Scientist: The target is a bacterial SDR family NAD(P)-dependent oxidoreductase, with this sequence: MKTIAIIGAGPGLGFSLAKTFGKHGFRIALVSRTQDNQYAEQFNEMGIEAKGFAADITNKMQLTAAFQQIRNTFGTIDQVEFRSLMEICQ

The starting minibinder is: GPSSKPIIVRLEFEKNGNRWVVRGRQDSDGNFRFHVTELDADGNELRSFDVDENDVEEINDPDLLLLKLFLKILIVIMPAILQ

Computed backbone of the complex, before any changes:
Amino acid sequence: MKTIAIIGAGPGLGFSLAKTFGKHGFRIALVSRTQDNQYAEQFNEMGIEAKGFAADITNKMQLTAAFQQIRNTFGTIDQVEFRSLMEICQ
Amino acid sequence: GPSSKPIIVRLEFEKNGNRWVVRGRQDSDGNFRFHVTELDADGNELRSFDVDENDVEEINDPDLLLLKLFLKILIVIMPAILQ
Repeated sequence: MKTIAIIGAGPGLGFSLAKTFGKHGFRIALVSRTQDNQYAEQFNEMGIEAKGFAADITNKMQLTAAFQQIRNTFGTIDQVEFRSLMEICQ
Repeated sequence: GPSSKPIIVRLEFEKNGNRWVVRGRQDSDGNFRFHVTELDADGNELRSFDVDENDVEEINDPDLLLLKLFLKILIVIMPAILQ
């Protein structure tokens, strides 16, 4: 079973992307600056394994810790998707 | 470690109405390699090309400077992702 980490998932497109991967058998790690379990709960009710993780993407130590937590939770990470990198750089 | 399974890192951005898709991988030697695709507003591929991490600083095309910025950012944060 594969795992995707989605970084900077906002409402709308981030949720739709996660749903699409979840329907294709991926475990979903949702990475955002503050941990929010609402999306993970919605996915779990749909039978999609998902969990929220907190990290400020501009902080290398927080990002490293978040990916370690993801690996501890889901094992190997197969894909990483950056959805809001442009907003961060602007 | 050095024999870690490759991870697919994907980044999308928009410039002047065109979509840019970057797919990054770390090869077995630890080098980052990127496959870059430019798509028009209708989703048609305009061009694609590969960039080795060692060639990123050699990008001087004004049309590729935003791409260069994102590649440099990915190179810096990829070690945290691949741990």

Every structure and outcome here is a computer prediction, and none is a laboratory measurement.

The first trial makes L74→F + I81→Y in the binder. What happens?

Colleague: Computed binding goes down. Both residues lie in the binder's second helix, where L74 rests against target F82, and I81 contacts target F67, V80 and F82. The variant has no reliable placement on the target. The larger rings may crowd this hydrophobic patch, but their effects can't be separated.

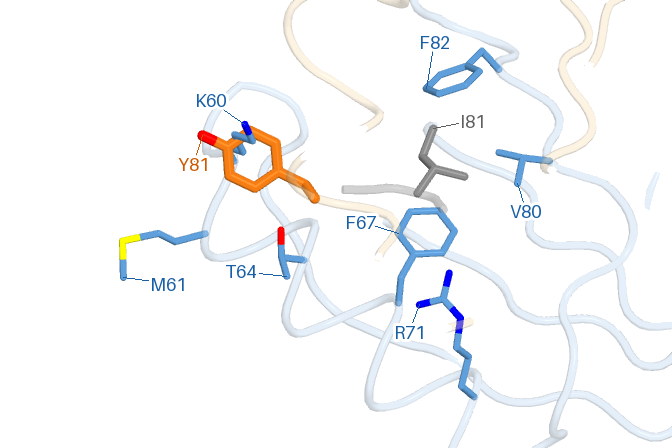
I81→Y near target F67, V80 and F82, with the variant laid onto the earlier pose, the old side chain gray, the new one orange and target residues blue. Here and below, any dashes link polar atoms that lie close in one sampled model; the text counts only contacts that most of the models share.

Scientist: What about L69→A + F70→Y, in the same helix?

Colleague: That is a predicted gain, and this design becomes the parent sequence. Position 69 has no consistent target contact either way. Binder F70 lies against target L85, M86 and C89, whereas tyrosine keeps only L85. The contacts don't explain the gain, and neither mutation can take the credit alone.

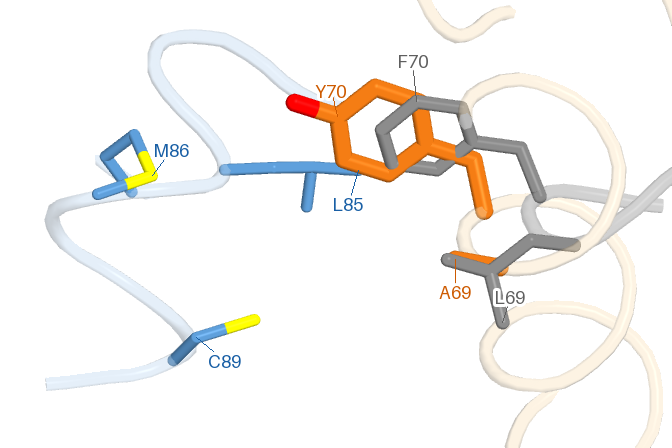
F70→Y + L69→A, with target L85, M86 and C89.

Scientist: Next is I7→Q + V76→Y.

Colleague: The modelled interaction gets weaker. Binder I7, in the first strand, brushes target residues I77 through V80, while glutamine grazes only D78 and Q79. In the second helix, Y76 leans on target K60 more fully than valine does. Losing hydrophobic character at 7 may outweigh that, though the tyrosine could also be responsible.

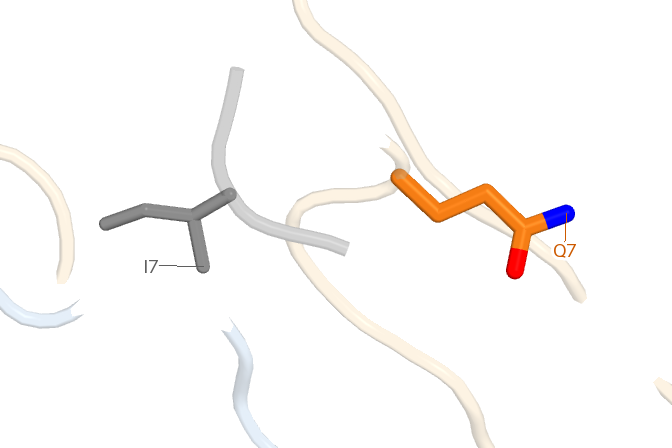
I7→Q, with the old binder laid onto the new pose and no target residue near enough to draw.

Scientist: How does L74→E fare?

Colleague: It is expected to be a weaker binder, and its position on the target becomes uncertain. The leucine sits against target F82, so the likely cost is putting a carboxylate, which prefers water, beside a nonpolar ring.

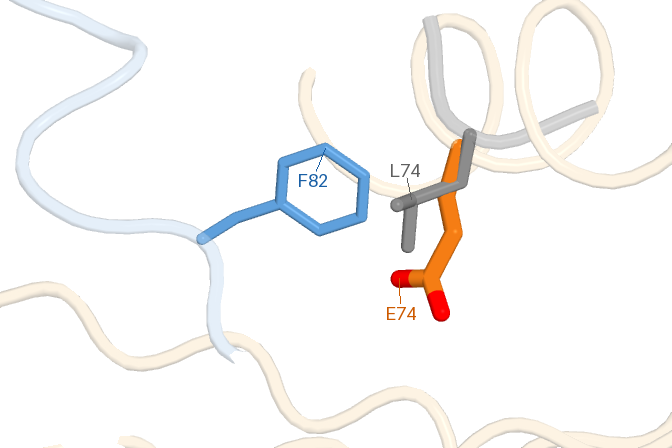
L74→E beside target F82.

Scientist: And L11→W + I81→V?

Colleague: A predicted loss, with no dependable binding arrangement. Binder L11, in the loop after the first strand, contacts target F82, and I81 reaches target F67, V80 and F82. Tryptophan adds bulk on one side of that patch while valine removes a carbon on the other, and either could spoil the fit.

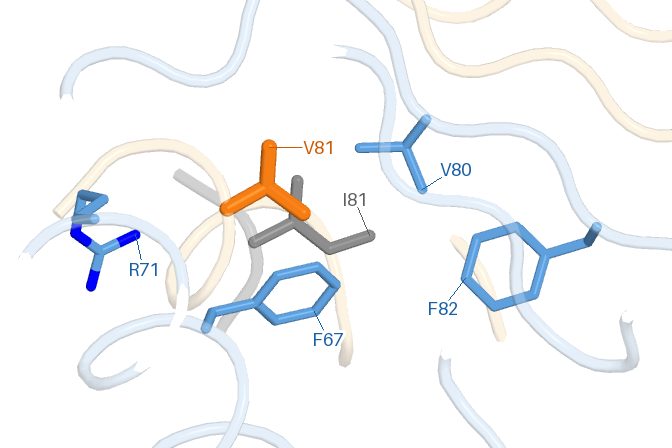
I81→V, with target F67, R71, V80 and F82.

Scientist: What does I7→K + Q83→D do?

Colleague: The pair is predicted to diminish binding. Binder I7 lightly contacts target I77 through V80, and the binder's terminal Q83 skims target R71. Aspartate near arginine and lysine near target D78 might seem complementary, but no trustworthy complex emerges to support either pairing.

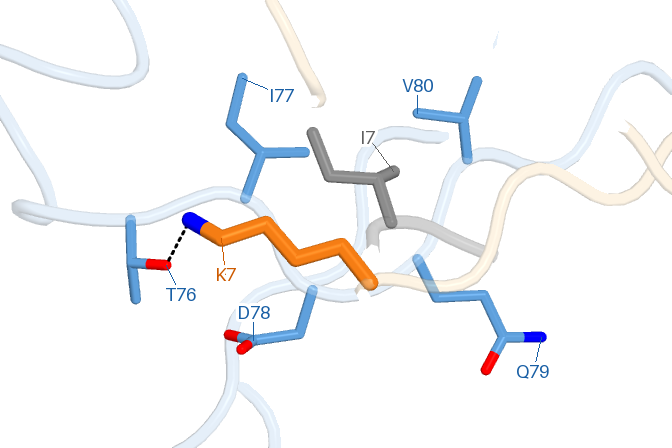
I7→K beside target T76 through V80.

Scientist: Now E12→K alone.

Colleague: Computed binding falls, and the binder no longer docks convincingly. Its loop residue E12 lies against target R83 and forms a salt bridge with it. Lysine plausibly turns that attraction into repulsion.

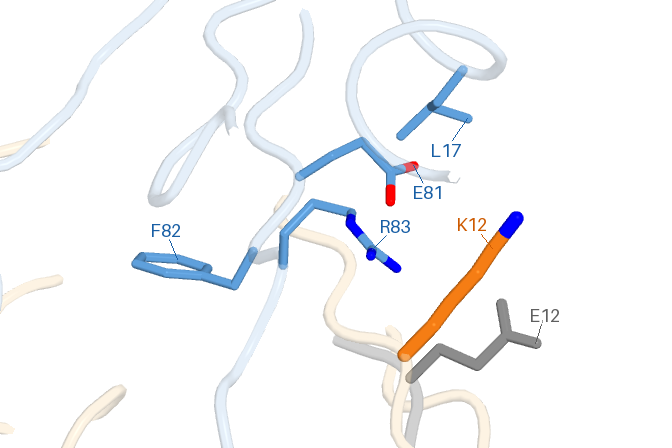
E12→K, with target L17, E81, F82 and R83.

Scientist: Staying in that loop, what about L11→S + E12→D?

Colleague: The modelled interaction weakens. Binder S11 still contacts target F82 and adds a hydrogen bond to its backbone. But the shorter D12 loses the bridge to target R83 and sits near target E81, a like charge. Binder R10 also loses its salt bridge to that E81. These electrostatic costs may outweigh the new bond and a new contact between binder I73 and target L85.

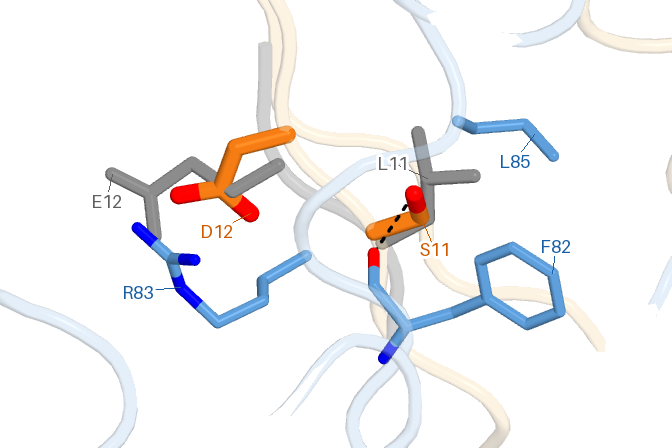
E12→D + L11→S, with target F82, R83 and L85.

Scientist: What comes of P6→F + A80→G?

Colleague: This one is expected to bind more weakly. Position 6, just before the first strand, only grazes target D78 with either residue. Binder A80 nestles against target T64, while glycine makes only faint contact with target T64, F67 and R71. Losing the methyl group and loosening the helix could explain it, even though binder I73 gains contact with target I88.

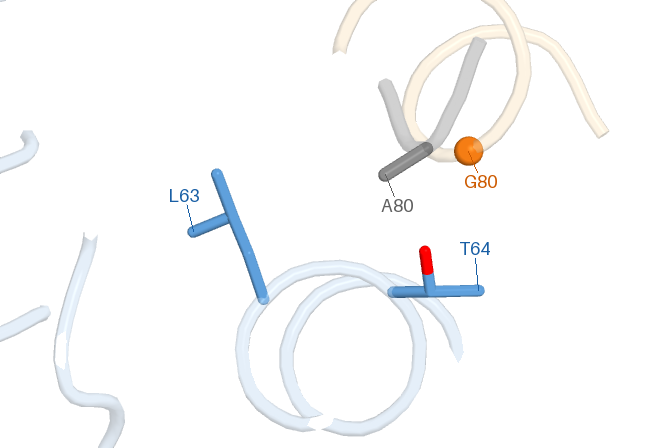
A80→G near target L63 and T64.

Scientist: And L11→Y + Y70→F?

Colleague: Predicted binding is essentially unchanged, so the parent sequence stays. Binder Y11 reaches target S84 and L85 as well as F82, and the restored F70 adds target C89 to its L85 contact. Binder I73 and L74 gain hydrophobic contacts too, but E12 loses its salt bridge to target R83. These changes may cancel.

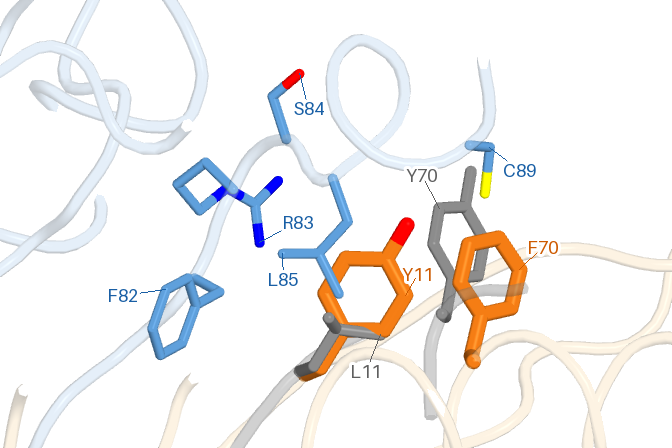
L11→Y + Y70→F, with target F82 through L85 and C89.

Scientist: How about L74→Q + A80→R?

Colleague: That brings a large predicted loss, and no credible placement. Binder L74 against target F82 and A80 against target T64 both give way to polar residues, and arginine is far longer than alanine. The result fits a need for nonpolar side chains along this helix face, without showing which mutation costs more.

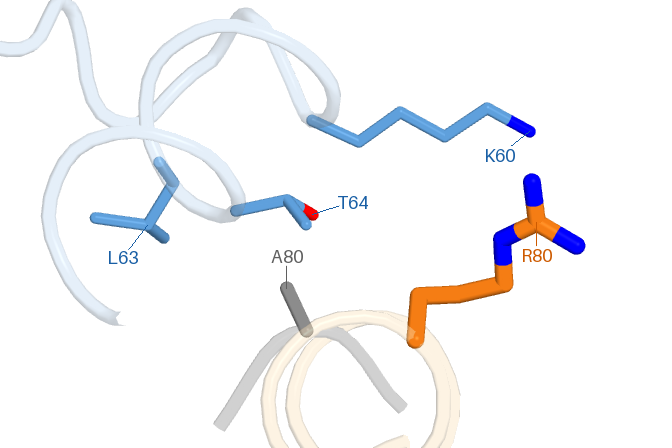
A80→R, with target K60, L63 and T64.

Scientist: What happens with E12→P?

Colleague: Computed binding goes up sharply, and this becomes the parent sequence. Binder 12 gives up its salt bridge to target R83, and the proline ring settles against target F82, R83 and S84. Binder I7 also fits more closely along target D78, Q79 and V80. Proline restricts the backbone, so it may hold the end of the strand in a suitable shape. The gain comes despite losing the bridge from binder R10 to target E81 and some hydrophobic contacts from binder I77 and I81.

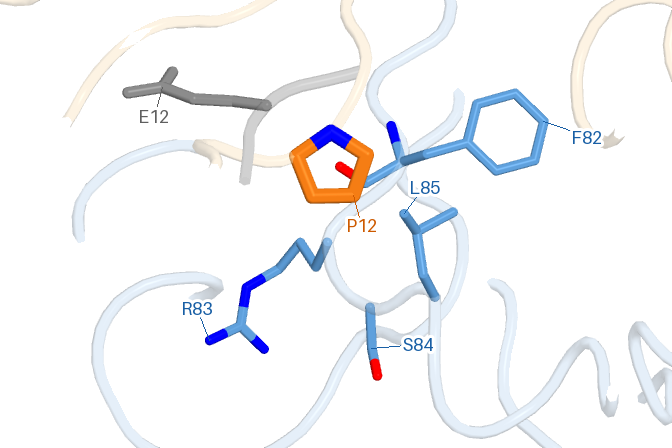
E12→P beside target F82, R83, S84 and L85.

Scientist: Next, L66→R + P79→K, both in the second helix.

Colleague: The modelled interaction gets stronger, and both mutations join the parent sequence. Binder R66 only skims target L85, where leucine sits more firmly, and position 79 has no lasting target contact either way. Elsewhere, binder V76 gains contact with target L63 and A80 with target T64, while binder I7 loosens. Removing a proline may let the helix end seat better, but that mutation isn't tested alone.

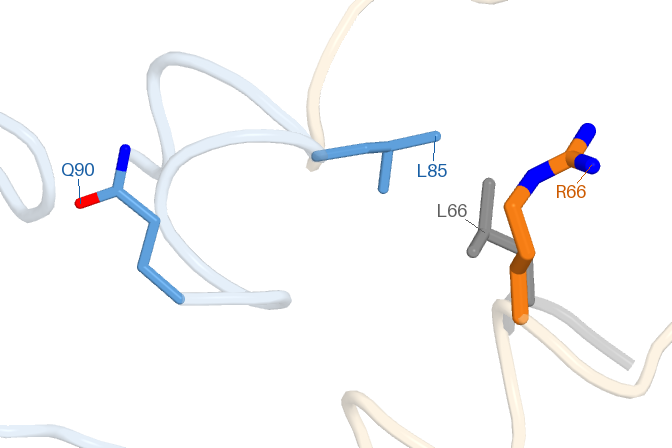
L66→R, with target L85 and Q90.

Scientist: What about I73→V?

Colleague: Computed binding holds about level, and the parent sequence keeps isoleucine. Both side chains reach from the second helix to target F82 and I88, so the extra carbon seems dispensable.

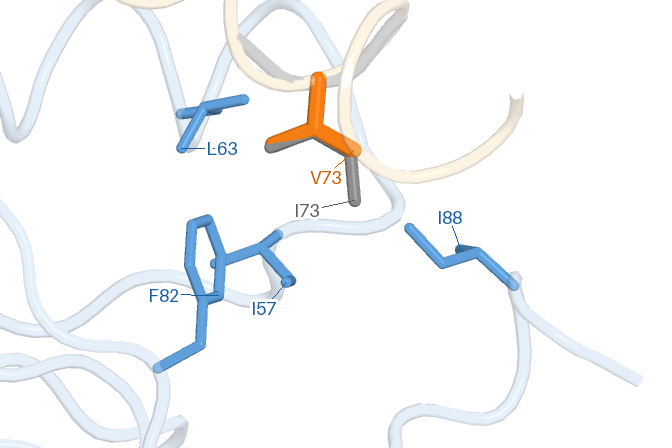
I73→V, with target I57, L63, F82 and I88.

Scientist: And P12→V?

Colleague: It is expected to be a much weaker binder. Proline contacts target F82 through L85. Valine makes backbone hydrogen bonds with target F82 and S84, but stays nestled only against R83. Nearby, binder V9 loses target F82, R10 loses its hydrogen bond to target Q79, and R19 loses its salt bridge to target E81. This suggests that proline's shape and rigidity matter more than simply being nonpolar.

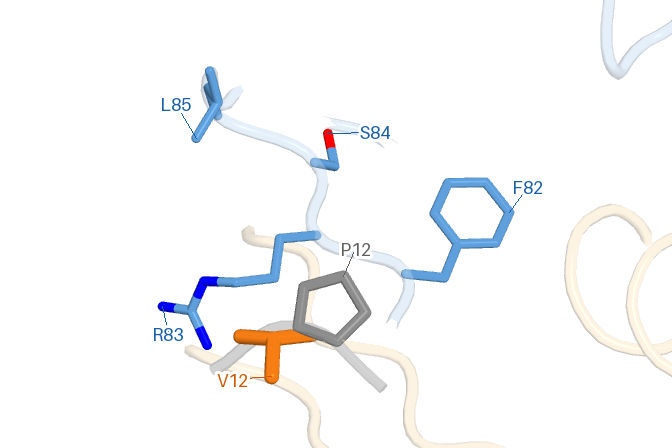
P12→V beside target F82, R83, S84 and L85.

Scientist: What does A80→M do?

Colleague: It is predicted to diminish binding. Methionine keeps the contact with target T64 and the backbone hydrogen bond to target R71, and also reaches target Q68. However, binder I73 loses target F82, and V76 loses target L63. The longer side chain may wedge the helix away from the target.

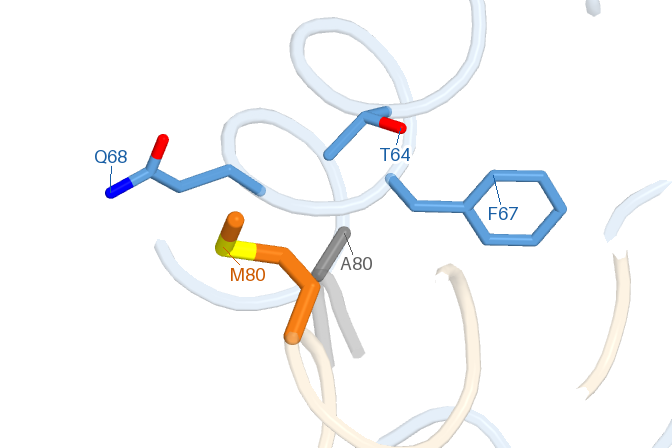
A80→M, with target T64, F67 and Q68.

Scientist: How does I7→H turn out?

Colleague: Computed binding drops steeply. Histidine still brushes target I77, D78 and Q79, but no longer V80. Binder I8 loses its backbone hydrogen bond to target D78, R10 its bond to target Q79, and R19 its bridge to target E81, although binder I77 gains target F82. A polar ring here seems to upset the pairing between binder and target strands.

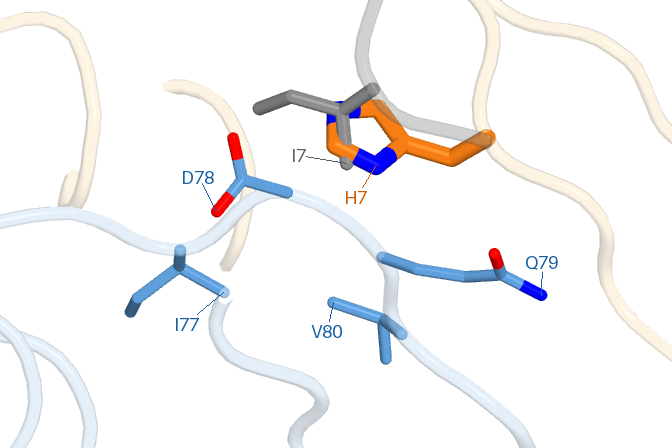
I7→H beside target I77, D78, Q79 and V80.

Scientist: And I7→L + R10→K?

Colleague: There is no appreciable predicted change, so neither is carried forward. Leucine lies more snugly along target I77 through V80. Binder K10 loses arginine's hydrogen bond to target Q79, but keeps the contact with target E81 and the backbone bonds to target V80 and F82. Both swaps may be tolerated, or they may offset each other.

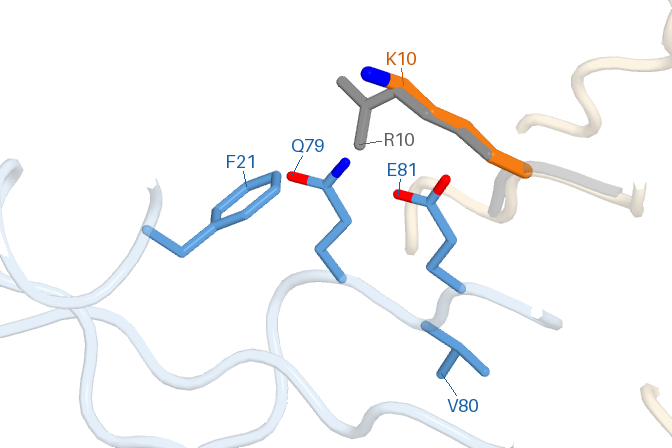
R10→K, with target F21, Q79, V80 and E81.

Scientist: What about I8→H?

Colleague: The modelled interaction stays much the same, and the parent sequence stands. Histidine loses isoleucine's contact with target Q79 but keeps the backbone hydrogen bonds to target D78 and V80. Binder R10 trades its bond to target Q79 for a bridge to target E81, and I73 loses target I88. Position 8 appears to contribute mainly through its backbone.

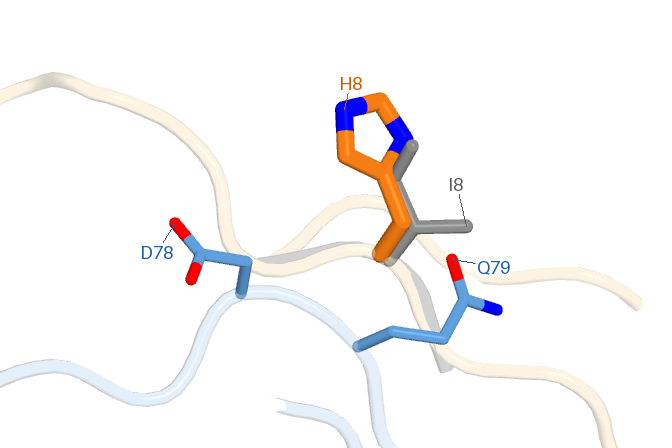
I8→H near target D78 and Q79.

Scientist: Which design is best overall?

Colleague: The one carrying E12→P + L66→R + L69→A + F70→Y + P79→K. It is expected to be a much stronger binder than the start, and its interface is modelled with confidence. Its sequence is: GPSSKPIIVRLPFEKNGNRWVVRGRQDSDGNFRFHVTELDADGNELRSFDVDENDVEEINDPDLLRLKAYLKILIVIMKAILQ

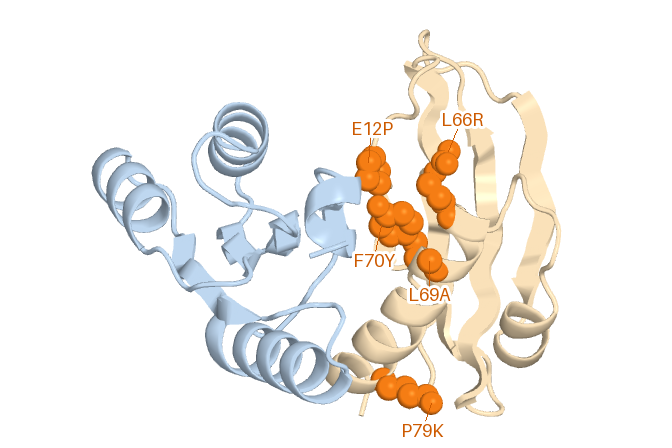
The whole final complex, with the target pale blue, the binder pale orange and side chains that differ from the start as orange spheres.

Scientist: So what does this target want from a binder?

Colleague: The predictions favor a paired strand beside a hydrophobic helix face. Binder positions 8 and 10 supply backbone hydrogen bonds to target D78, V80 and F82, and tolerate some side chain variation. Position 7 does best with isoleucine or leucine, V9 covers target V80 and F82, and R19 pairs with target E81. Proline at 12, against target F82 through L85, gives the clearest single gain.

On the helix, the favored arrangement has an aromatic residue at 70 and isoleucine or valine at 73, facing target F82 and I88. Binder V76, I77 and I81 cover the patch around target L63 and F67, with leucine retained at 74 and a small alanine at 80 against target T64.

The predictions argue against polar residues at 7, a negative charge at 74, long side chains at 80, and lysine or valine at 12. Extra contacts at one position are no guarantee of a predicted gain, especially when the neighboring strand or helix loses its fit.